Mutating a minibinder against bacterial biotin carboxyl carrier protein

The surface this binder covers is a stretch of strands and loops on the biotin carboxyl carrier protein of bacterial acetyl-CoA carboxylase. It offers methionine, isoleucine and proline side chains, a couple of glutamates, and backbone groups available for hydrogen bonding. The binder is a helical protein of 75 residues.

Target sequence: MTSAPTEAPAQAARATTQPTSETSSGADEAGIAYVKSPMVGTFYRSPSPENPSFVDVNAKVEEKTVVCIIEAMKIMNEIQAETKGTIVEVLVENGQPVEYGQRLFKVKLT

Starting binder sequence: QSPYELLEEIFREYGYLREEEVDYKAIYELARRNREAFIQFFENKAKKASHPVLAEYYKGEAEENFEYLKEKAAQ

Predicted structure:
Amino acid sequence: MTSAPTEAPAQAARATTQPTSETSSGADEAGIAYVKSPMVGTFYRSPSPENPSFVDVNAKVEEKTVVCIIEAMKIMNEIQAETKGTIVEVLVENGQPVEYGQRLFKVKLT
Amino acid sequence: QSPYELLEEIFREYGYLREEEVDYKAIYELARRNREAFIQFFENKAKKASHPVLAEYYKGEAEENFEYLKEKAAQ
């Protein structure tokens, strides 16, 4: 079972039922948006084990706020929230693998 | 297309792939043949880092990633 796209979109097993690329509206719940992974990799909540998490529940974020790291091919990638609001839930545990488009954070929009 | 721009594109496109789908021999060969551009890619990343711990990590990332690619390409 392959969930990562190769060049053509695979039948991504993690094909979210609705890969809505502009899901800033929170169509399923009013005032809610999700930060989604832009890539396949491993999810980390902090810049290193010795540092506090970038954000936690109740943190306020803006479009350019870095919220996590996705590591792929030994390259750390800083992920920005790309929305304004408050983190209401962290959906992935530190150190877990994530797929393209996987929801990482639930954000209550402001 | 410059070697720098090619590296940027390849790293971006491989972000969609699972580890086992990555053509490490091709990436390693590109990195080896274009060592200066490879180093510059990670130096630019370090300049844009959002946190000082990450900036410090990124300064060493070129050498570590080159060794990683070499090891993966040898498998």
């Amino acid at each position: 079972m392959t969930s990562a796209p190769t060049e053509a979109p695979a039948q991504a097993a993690r094909a979210t039922t609705q890969p809505t690329s502009e899901t800033s509206s929170g169509a399923d719940e009013a005032g809610i948006a999700y930060v989604k992974s832009p890539m396949v990799g491993t999810f980390y909540r902090s810049p290193s084990p010795e540092n506090p998490s970038f954000v936690d529940v109740n943190a306020k974020v803006e479009e350019k706020t870095v919220v996590c790291i996705i590591e792929a091919m030994k390259i750390m990638n800083e992920i920005q929230a790309e929305t304004k609001g408050t983190i209401v839930e962290v959906l992935v545990e530190n150190g877990q693998p994530v797929e393209y488009g996987q929801r990482l954070f639930k954000v209550k929009l402001t | 297309q410059s070697p720098y721009e090619l590296l940027e594109e390849i790293f971006r496109e491989y972000g969609y792939l699972r580890e086992e789908e990555v053509d490490y021999k091709a990436i390693y060969e590109l990195a080896r043949r274009n060592r200066e551009a490879f180093i510059q890619f990670f130096e630019n990343k370090a300049k844009k880092a959002s946190h000082p711990v990450l900036a410090e990590y990124y300064k060493g990332e070129a050498e570590e990633n080159f060794e990683y690619l070499k090891e993966k390409a040898a498998q």

All structures and binding effects here are computed, not measured, so they may be mistaken.

At the start, the binder's Phe11, Tyr14, Phe42 and Tyr68 gather around the target's Met73 and Ile75, while its Leu54, Tyr57 and Tyr58 cover the area around the target's Pro47, Met76 and Glu78. Each round mutates the best design so far and is compared with it.

Round 1 makes E21P, F42Y and Y68Q, after which the binder is predicted to hold the target far more loosely. The binder's Phe42 originally rests on the target's Ile75 and its Tyr68 on Met73 and Lys74, while Glu21 has no lasting contact. The variant cannot be placed reliably on the target. Adding a hydroxyl beside Ile75, removing a ring or stiffening the loop with proline could each be responsible.

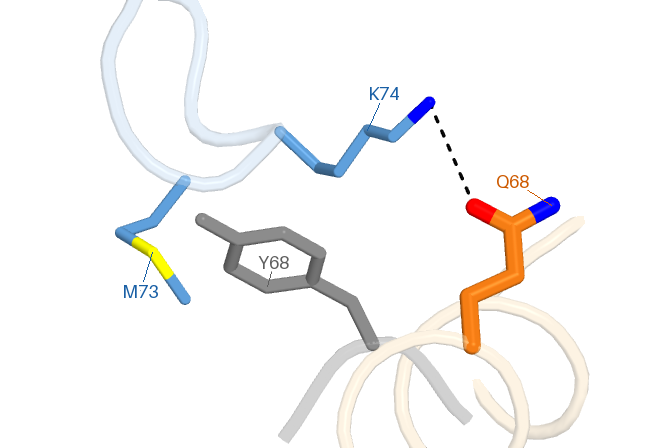
Y68Q beside the target's Met73 and Lys74, with the old side chain gray, the new one orange and target residues blue. Dashes in these pictures mark polar contacts in a single prediction; the text follows the consensus of the predictions, so the two can differ.

Round 2 brings E19D, E21D and Y24N, and the complex is expected to be much less stable, with no dependable binding position. Neither binder glutamate engages the target steadily, and Tyr24 only grazes the target's Met73. So little direct contact is at stake that the cause may lie in the binder's own shape.

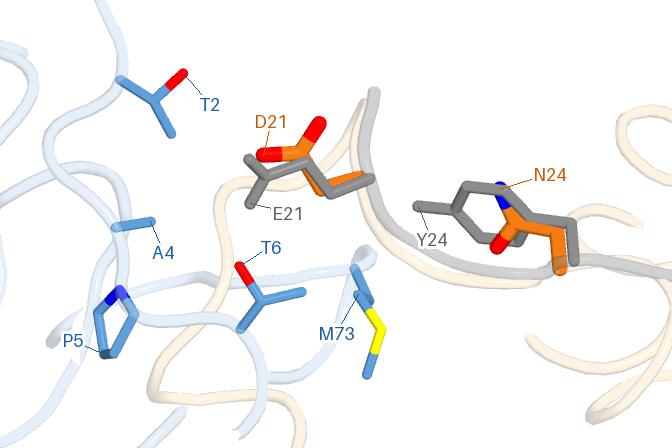
Y24N and E21D overlaid on the earlier pose, with the target's Met73, Thr2 and Thr6.

Round 3 combines K45I, L54H and Y68F, and predicted affinity sinks far below the best design so far, leaving the docking uncertain. The binder's Lys45 hydrogen bonds to the backbone of the target's Met76, which an isoleucine side chain cannot do. Its Leu54 sits among the target's Pro47, Phe54, Ile69 and Glu78, a mostly greasy site that may suit histidine poorly. Y68F removes just a hydroxyl, but the effects cannot be separated.

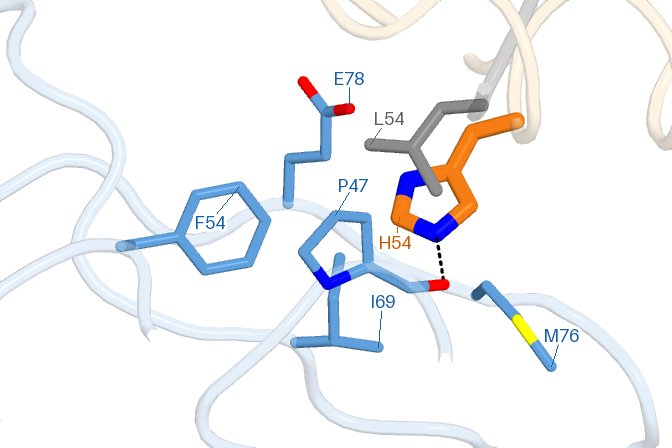
L54H among the target's Pro47, Phe54, Ile69, Met76 and Glu78.

Round 4 is R18I alone, and under it modelled binding is worse. The binder's Arg18 reaches from a loop to form a salt bridge with the target's Glu99. Isoleucine is short and uncharged and finds no lasting partner, so the lost charge pair is the likely cost.

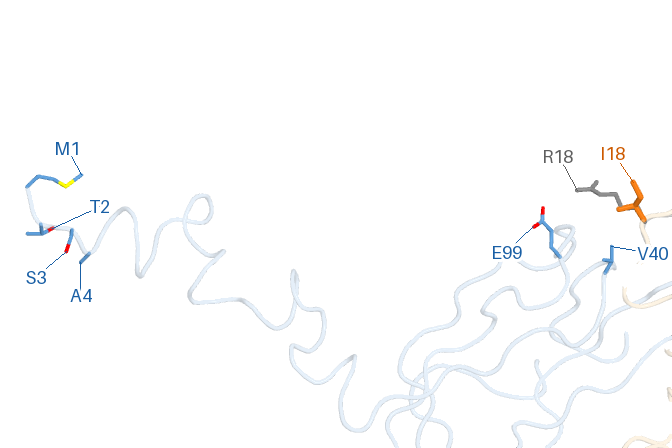
R18I with the target's Val40, Glu99 and N-terminal residues.

Round 5 tries E19R, and predicted affinity goes down. The binder's Glu19 has no regular partner, and arginine only brushes the target's Glu71, without forming a salt bridge. Elsewhere, the binder's Ser50 loses touch with the target's Val66. Having an opposite charge nearby is apparently not enough.

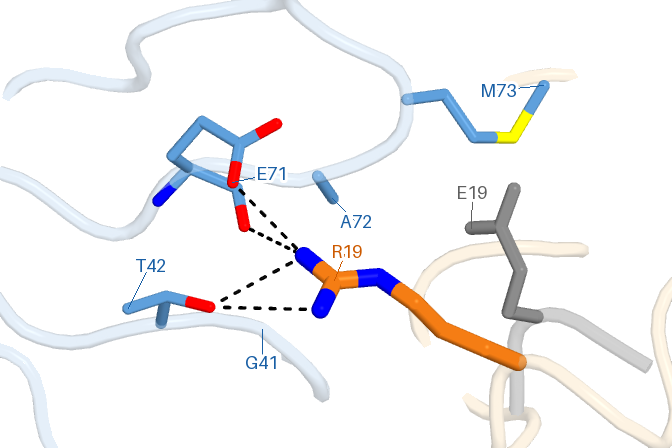
E19R near the target's Thr42, Glu71 and Met73.

Round 6 introduces Y16P, E21L and A49N, and computed affinity turns out much lower, with no trustworthy placement. The binder's Tyr16 lies against the target's Tyr100, Ala49 skims Glu78, and Glu21 is free of the target. Proline removes the aromatic contact and may distort the first helix just where the binder's Gly15 bonds to the target's Val40, though the other mutations could contribute. The starting design remains the best so far.

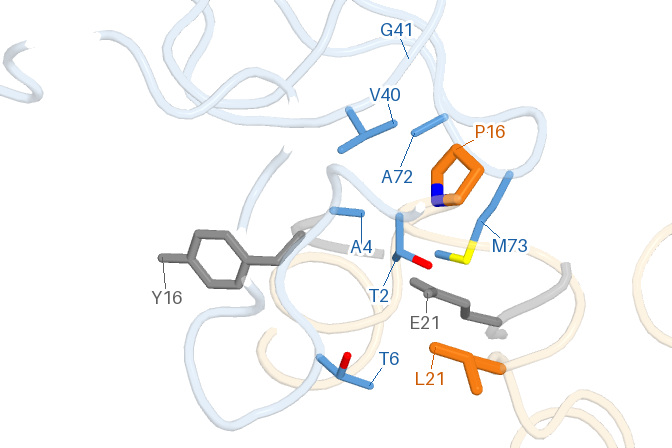
Y16P and E21L overlaid on the earlier pose, with the target's Val40, Gly41 and Met73.

Round 7 makes Y14N, after which the binder is predicted to grip the target far more tightly. Tyrosine and asparagine both lie against the target's Met73 from the binder's first helix. The smaller side chain may let the binder settle more comfortably around that methionine, but the contacts do not establish this. The binder's Ser50 again leaves the target's Val66, so that contact looks dispensable. Y14N is carried forward.

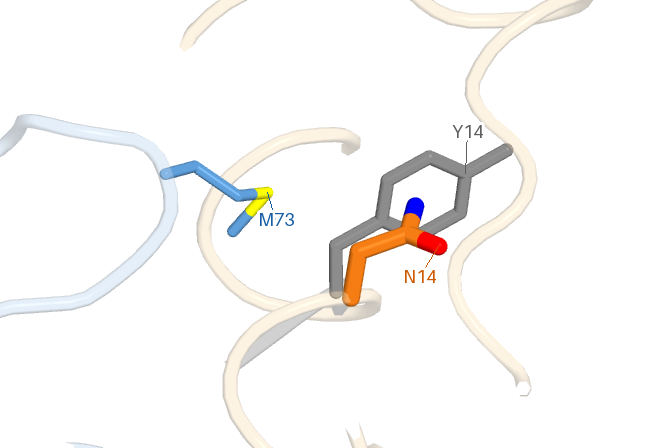
Y14N next to the target's Met73.

Round 8 adds N14H, L54F and Y58L, and the complex is expected to be far less stable. The binder's His14 still meets the target's Met73, and its Phe54 keeps leucine's partners, now Pro47, Ile69, Met76 and Glu78. Leu58 touches Met76 but cannot make the hydrogen bond Tyr58 makes to that backbone, and the binder's Tyr57 loses its bond to the backbone of the target's Lys74. The binder's Lys45 and Glu61 gain bonds to the Met76 backbone and its Val53 reaches the target's Asn51, yet these gains evidently do not compensate.

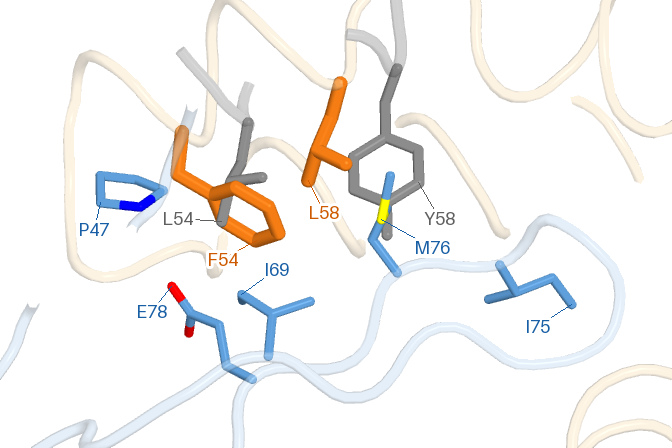
L54F and Y58L with the target's Pro47, Ile69, Ile75, Met76 and Glu78.

Round 9 tests F11N, and predicted affinity falls well below the best design so far. The binder's Phe11 spans the target's Met73 and Ile75, and with asparagine there, no convincing complex emerges. This mutation comes alone, so position 11 clearly matters, probably because a small amide cannot cover two hydrophobic side chains as a ring does.

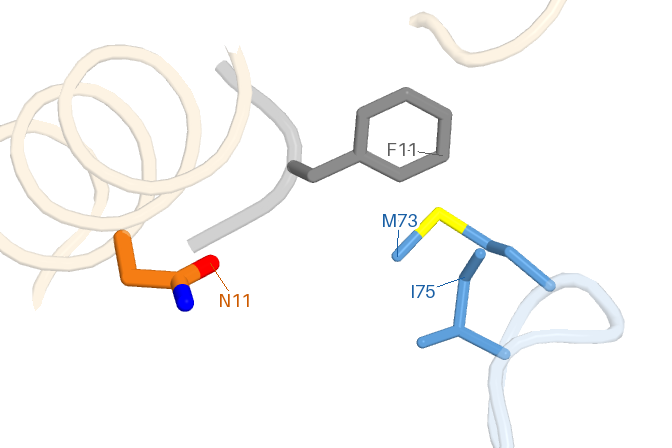
F11N overlaid on the earlier pose, beside the target's Met73 and Ile75.

Round 10 groups R18A, Y57V and Y58W, under which modelled binding is much worse and the binder's position is unresolved. Its Arg18 only grazes the target's Val40 at this stage. Its Tyr57 and Tyr58, however, bond to the backbone of the target's Lys74 and Met76 respectively, and Tyr57 also leans on Met76. Removing both hydroxyls is a plausible cause, though it is not isolated.

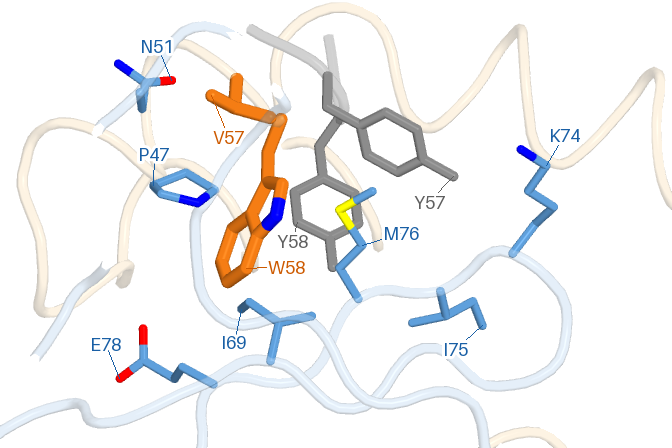
Y58W and Y57V near the target's Lys74, Ile75, Met76 and Glu78.

Round 11 makes Y16R, F42Y and L54A, and predicted affinity drops sharply, with no credible docking. These binder positions touch the target's Tyr100, its Ile75 and the patch around Pro47 and Ile69, respectively. Alanine would leave much of leucine's space empty, but the blame cannot be assigned to one mutation.

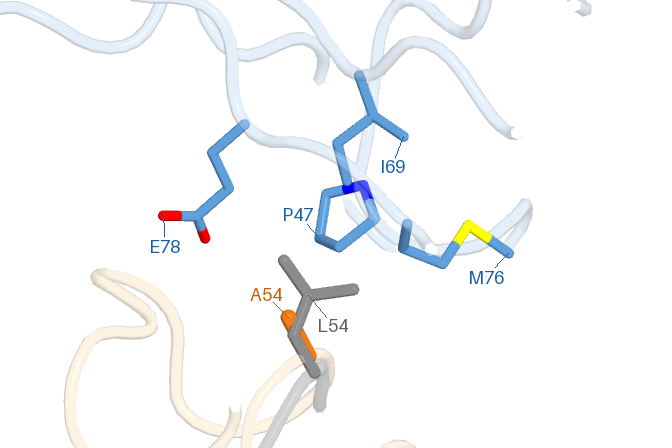
L54A with the target's Pro47, Ile69, Met76 and Glu78.

Round 12 brings L7F, N14F and R18N, and computed affinity comes out far lower. The contacts hardly change: binder position 7 stays clear of the target, 14 stays on Met73, and 18 still brushes Val40. Tyrosine, histidine and phenylalanine at 14 have all appeared in poorer designs than asparagine, which suggests that rings fit badly there, although only the tyrosine comparison is clean.

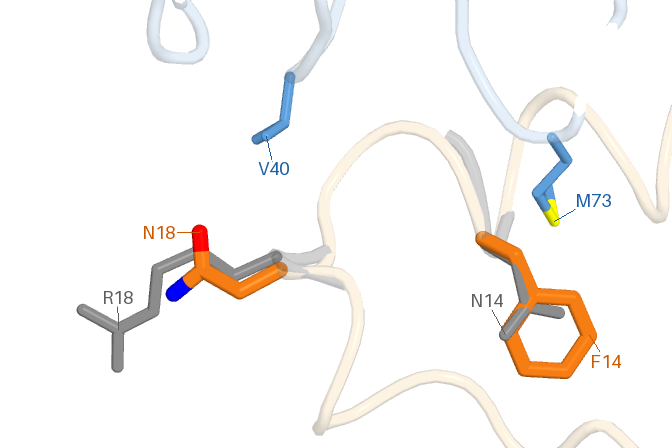
N14F and R18N with the target's Met73 and Val40.

Round 13 is F41D, after which the binder is expected to hold on far more weakly and has no well-defined place on the target. Its Phe41, in the third helix, makes only glancing contact with the target's Ile75, too little to explain the result. The ring may support the binder's own packing, where a charge would be disruptive.

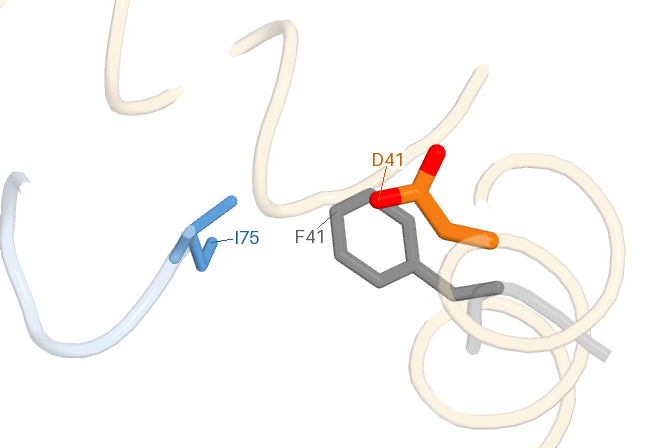
F41D beside the target's Ile75.

Round 14 combines G15A, Y16F and K48R, and the complex is predicted to be more stable. The binder's Ala15 keeps glycine's backbone hydrogen bond with the target's Val40 and adds contact with Met39. Phe16 stays against the target's Tyr100, while Arg48 gives up lysine's faint contact with Glu78. Alanine is an appealing explanation, since it adds a methyl group and favors helices, but it is not tested alone. All three mutations are carried forward.

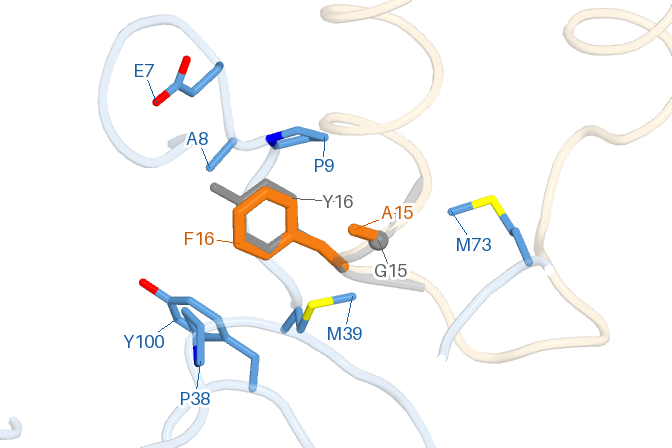
Y16F and G15A with the target's Pro38, Met39 and Tyr100, the old binder overlaid on the new pose.

Round 15 tries R12K, and predicted affinity slips far beneath the best design so far. Neither side chain has a persistent target contact, though the binder's Lys45 comes away from the target's Ile75. That hardly accounts for so large an effect from a swap that keeps the charge.

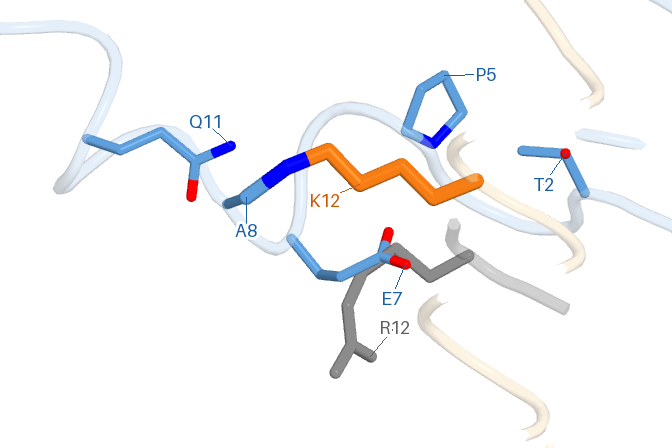
R12K near the target's Pro5, Glu7, Ala8 and Gln11.

Round 16 makes F16K, under which modelled binding is better. Lysine lies against the target's Tyr100 as phenylalanine did, so a ring is not required. Its long carbon chain may supply the contact while its charged tip stays in water. The binder's Tyr58 gains side-chain contact with the target's Met76, while its Leu54 leaves Met76 and its Phe41 eases off Ile75. Arginine at 16 fared badly in round 11, but alongside other mutations, so the role of charge is unsettled. Lys16 is kept.

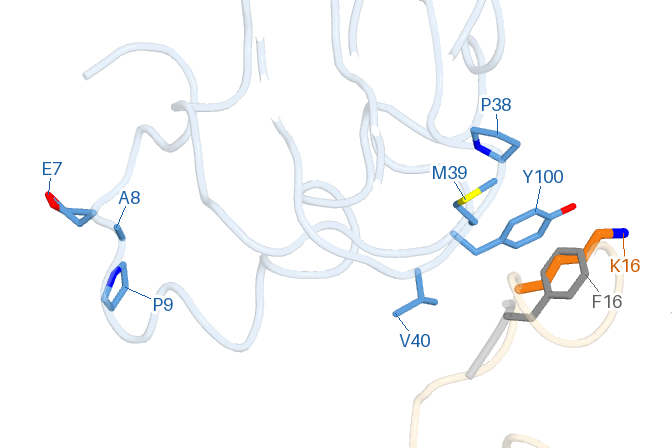
F16K with the target's Pro38, Met39, Val40 and Tyr100.

Round 17 tests V22E, and predicted affinity declines. The binder's Val22 only skims the target's Met73, whereas glutamate presses against it. The binder's Phe41 returns to the target's Ile75, and its Tyr58 loses the side-chain contact with Met76. A carboxylate beside a greasy methionine may cost more than the closer contact earns.

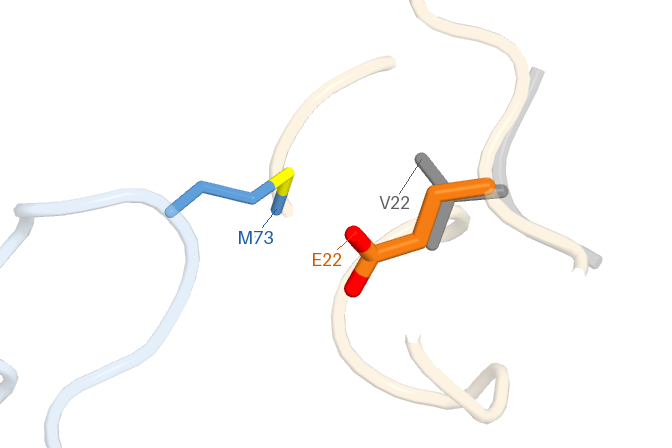
V22E next to the target's Met73.

Round 18 introduces F11M, L17N and L54T, and computed affinity turns out much lower, with no reliable arrangement of the complex. The binder loses its ring over the target's Met73 and Ile75, a leucine lightly touching Val40, and the leucine against Pro47, Ile69 and Glu78. Weakening separate hydrophobic patches together may be too much, though their shares are unknown.

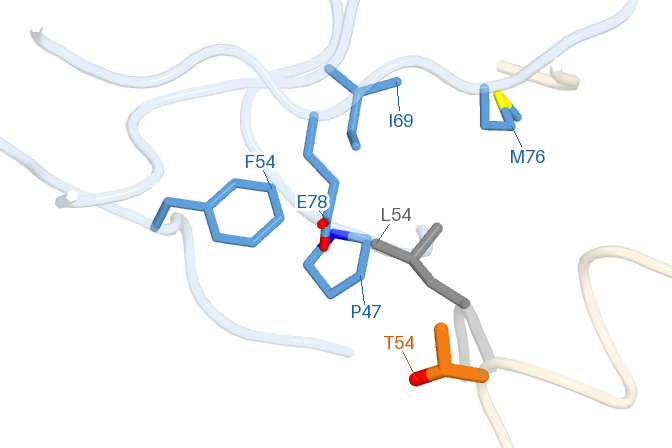
L54T overlaid on the earlier pose, among the target's Pro47, Phe54, Ile69, Met76 and Glu78.

Round 19 makes F41V, after which the binder is predicted to hold the target far more loosely, and its placement becomes uncertain. Its Phe41 again only grazes the target's Ile75. Valine is hydrophobic yet fares badly like aspartate, so this position probably needs the ring's size or shape, perhaps to brace the binder's fold.

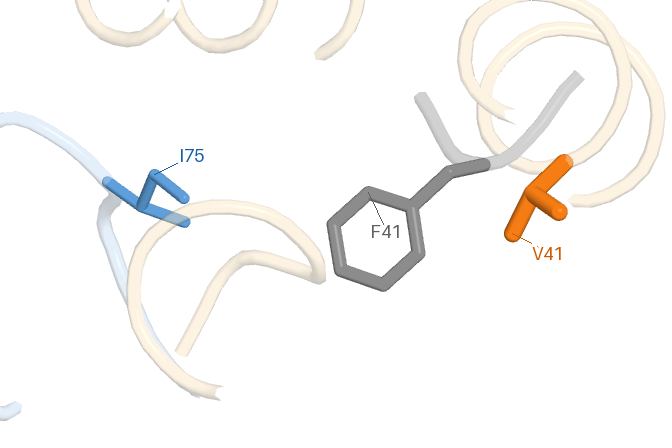
F41V overlaid on the earlier pose, beside the target's Ile75.

The best design overall is the one from round 16, carrying Y14N, G15A, Y16K and K48R relative to the start. It is predicted to bind far better than the starting design, and its interface is modelled with confidence.

Final binder sequence: QSPYELLEEIFRENAKLREEEVDYKAIYELARRNREAFIQFFENKAKRASHPVLAEYYKGEAEENFEYLKEKAAQ

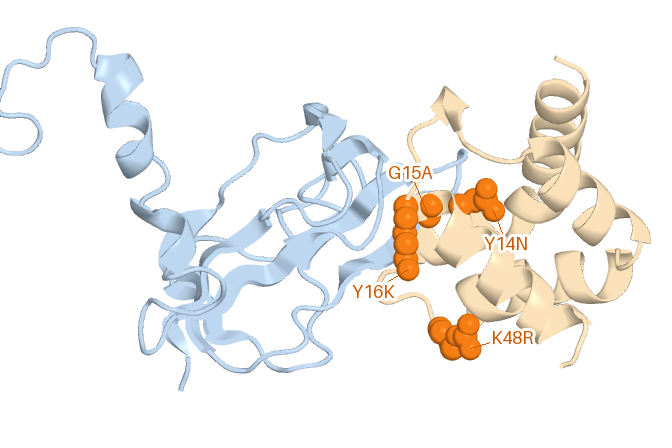
The final complex, with the target pale blue, the binder pale orange and the side chains that differ from the start as orange spheres.

The predictions favor a binder that surrounds the target's Met73 and Ile75 with aromatic side chains, here Phe11, Tyr24, Phe42 and Tyr68, but with a small polar asparagine at 14. Of those rings, only Phe11 is tested alone. The binder's Leu54 covers the target's Pro47 and Ile69, and every replacement appears in a much poorer design, always with other mutations.

Around this hydrophobic center, the favored design hydrogen bonds to the target's backbone, with Asn65 to Met73, Tyr57 to Lys74, Tyr58 to Met76 and the backbone of Ala15 to Val40. The binder's Ser50 bonds to the target's Glu78, its Arg18 pairs with Glu99, and its Lys16 lies along Tyr100.

The predictions argue against shrinking the binder's Phe11 to a polar residue, putting tyrosine back at 14, trading Arg18 for a hydrophobic side chain, or placing an acid at 22 beside the target's Met73. They also favor leaving the binder's Phe41, Arg12 and Glu19 alone, since a residue with little or no target contact can still matter to predicted binding.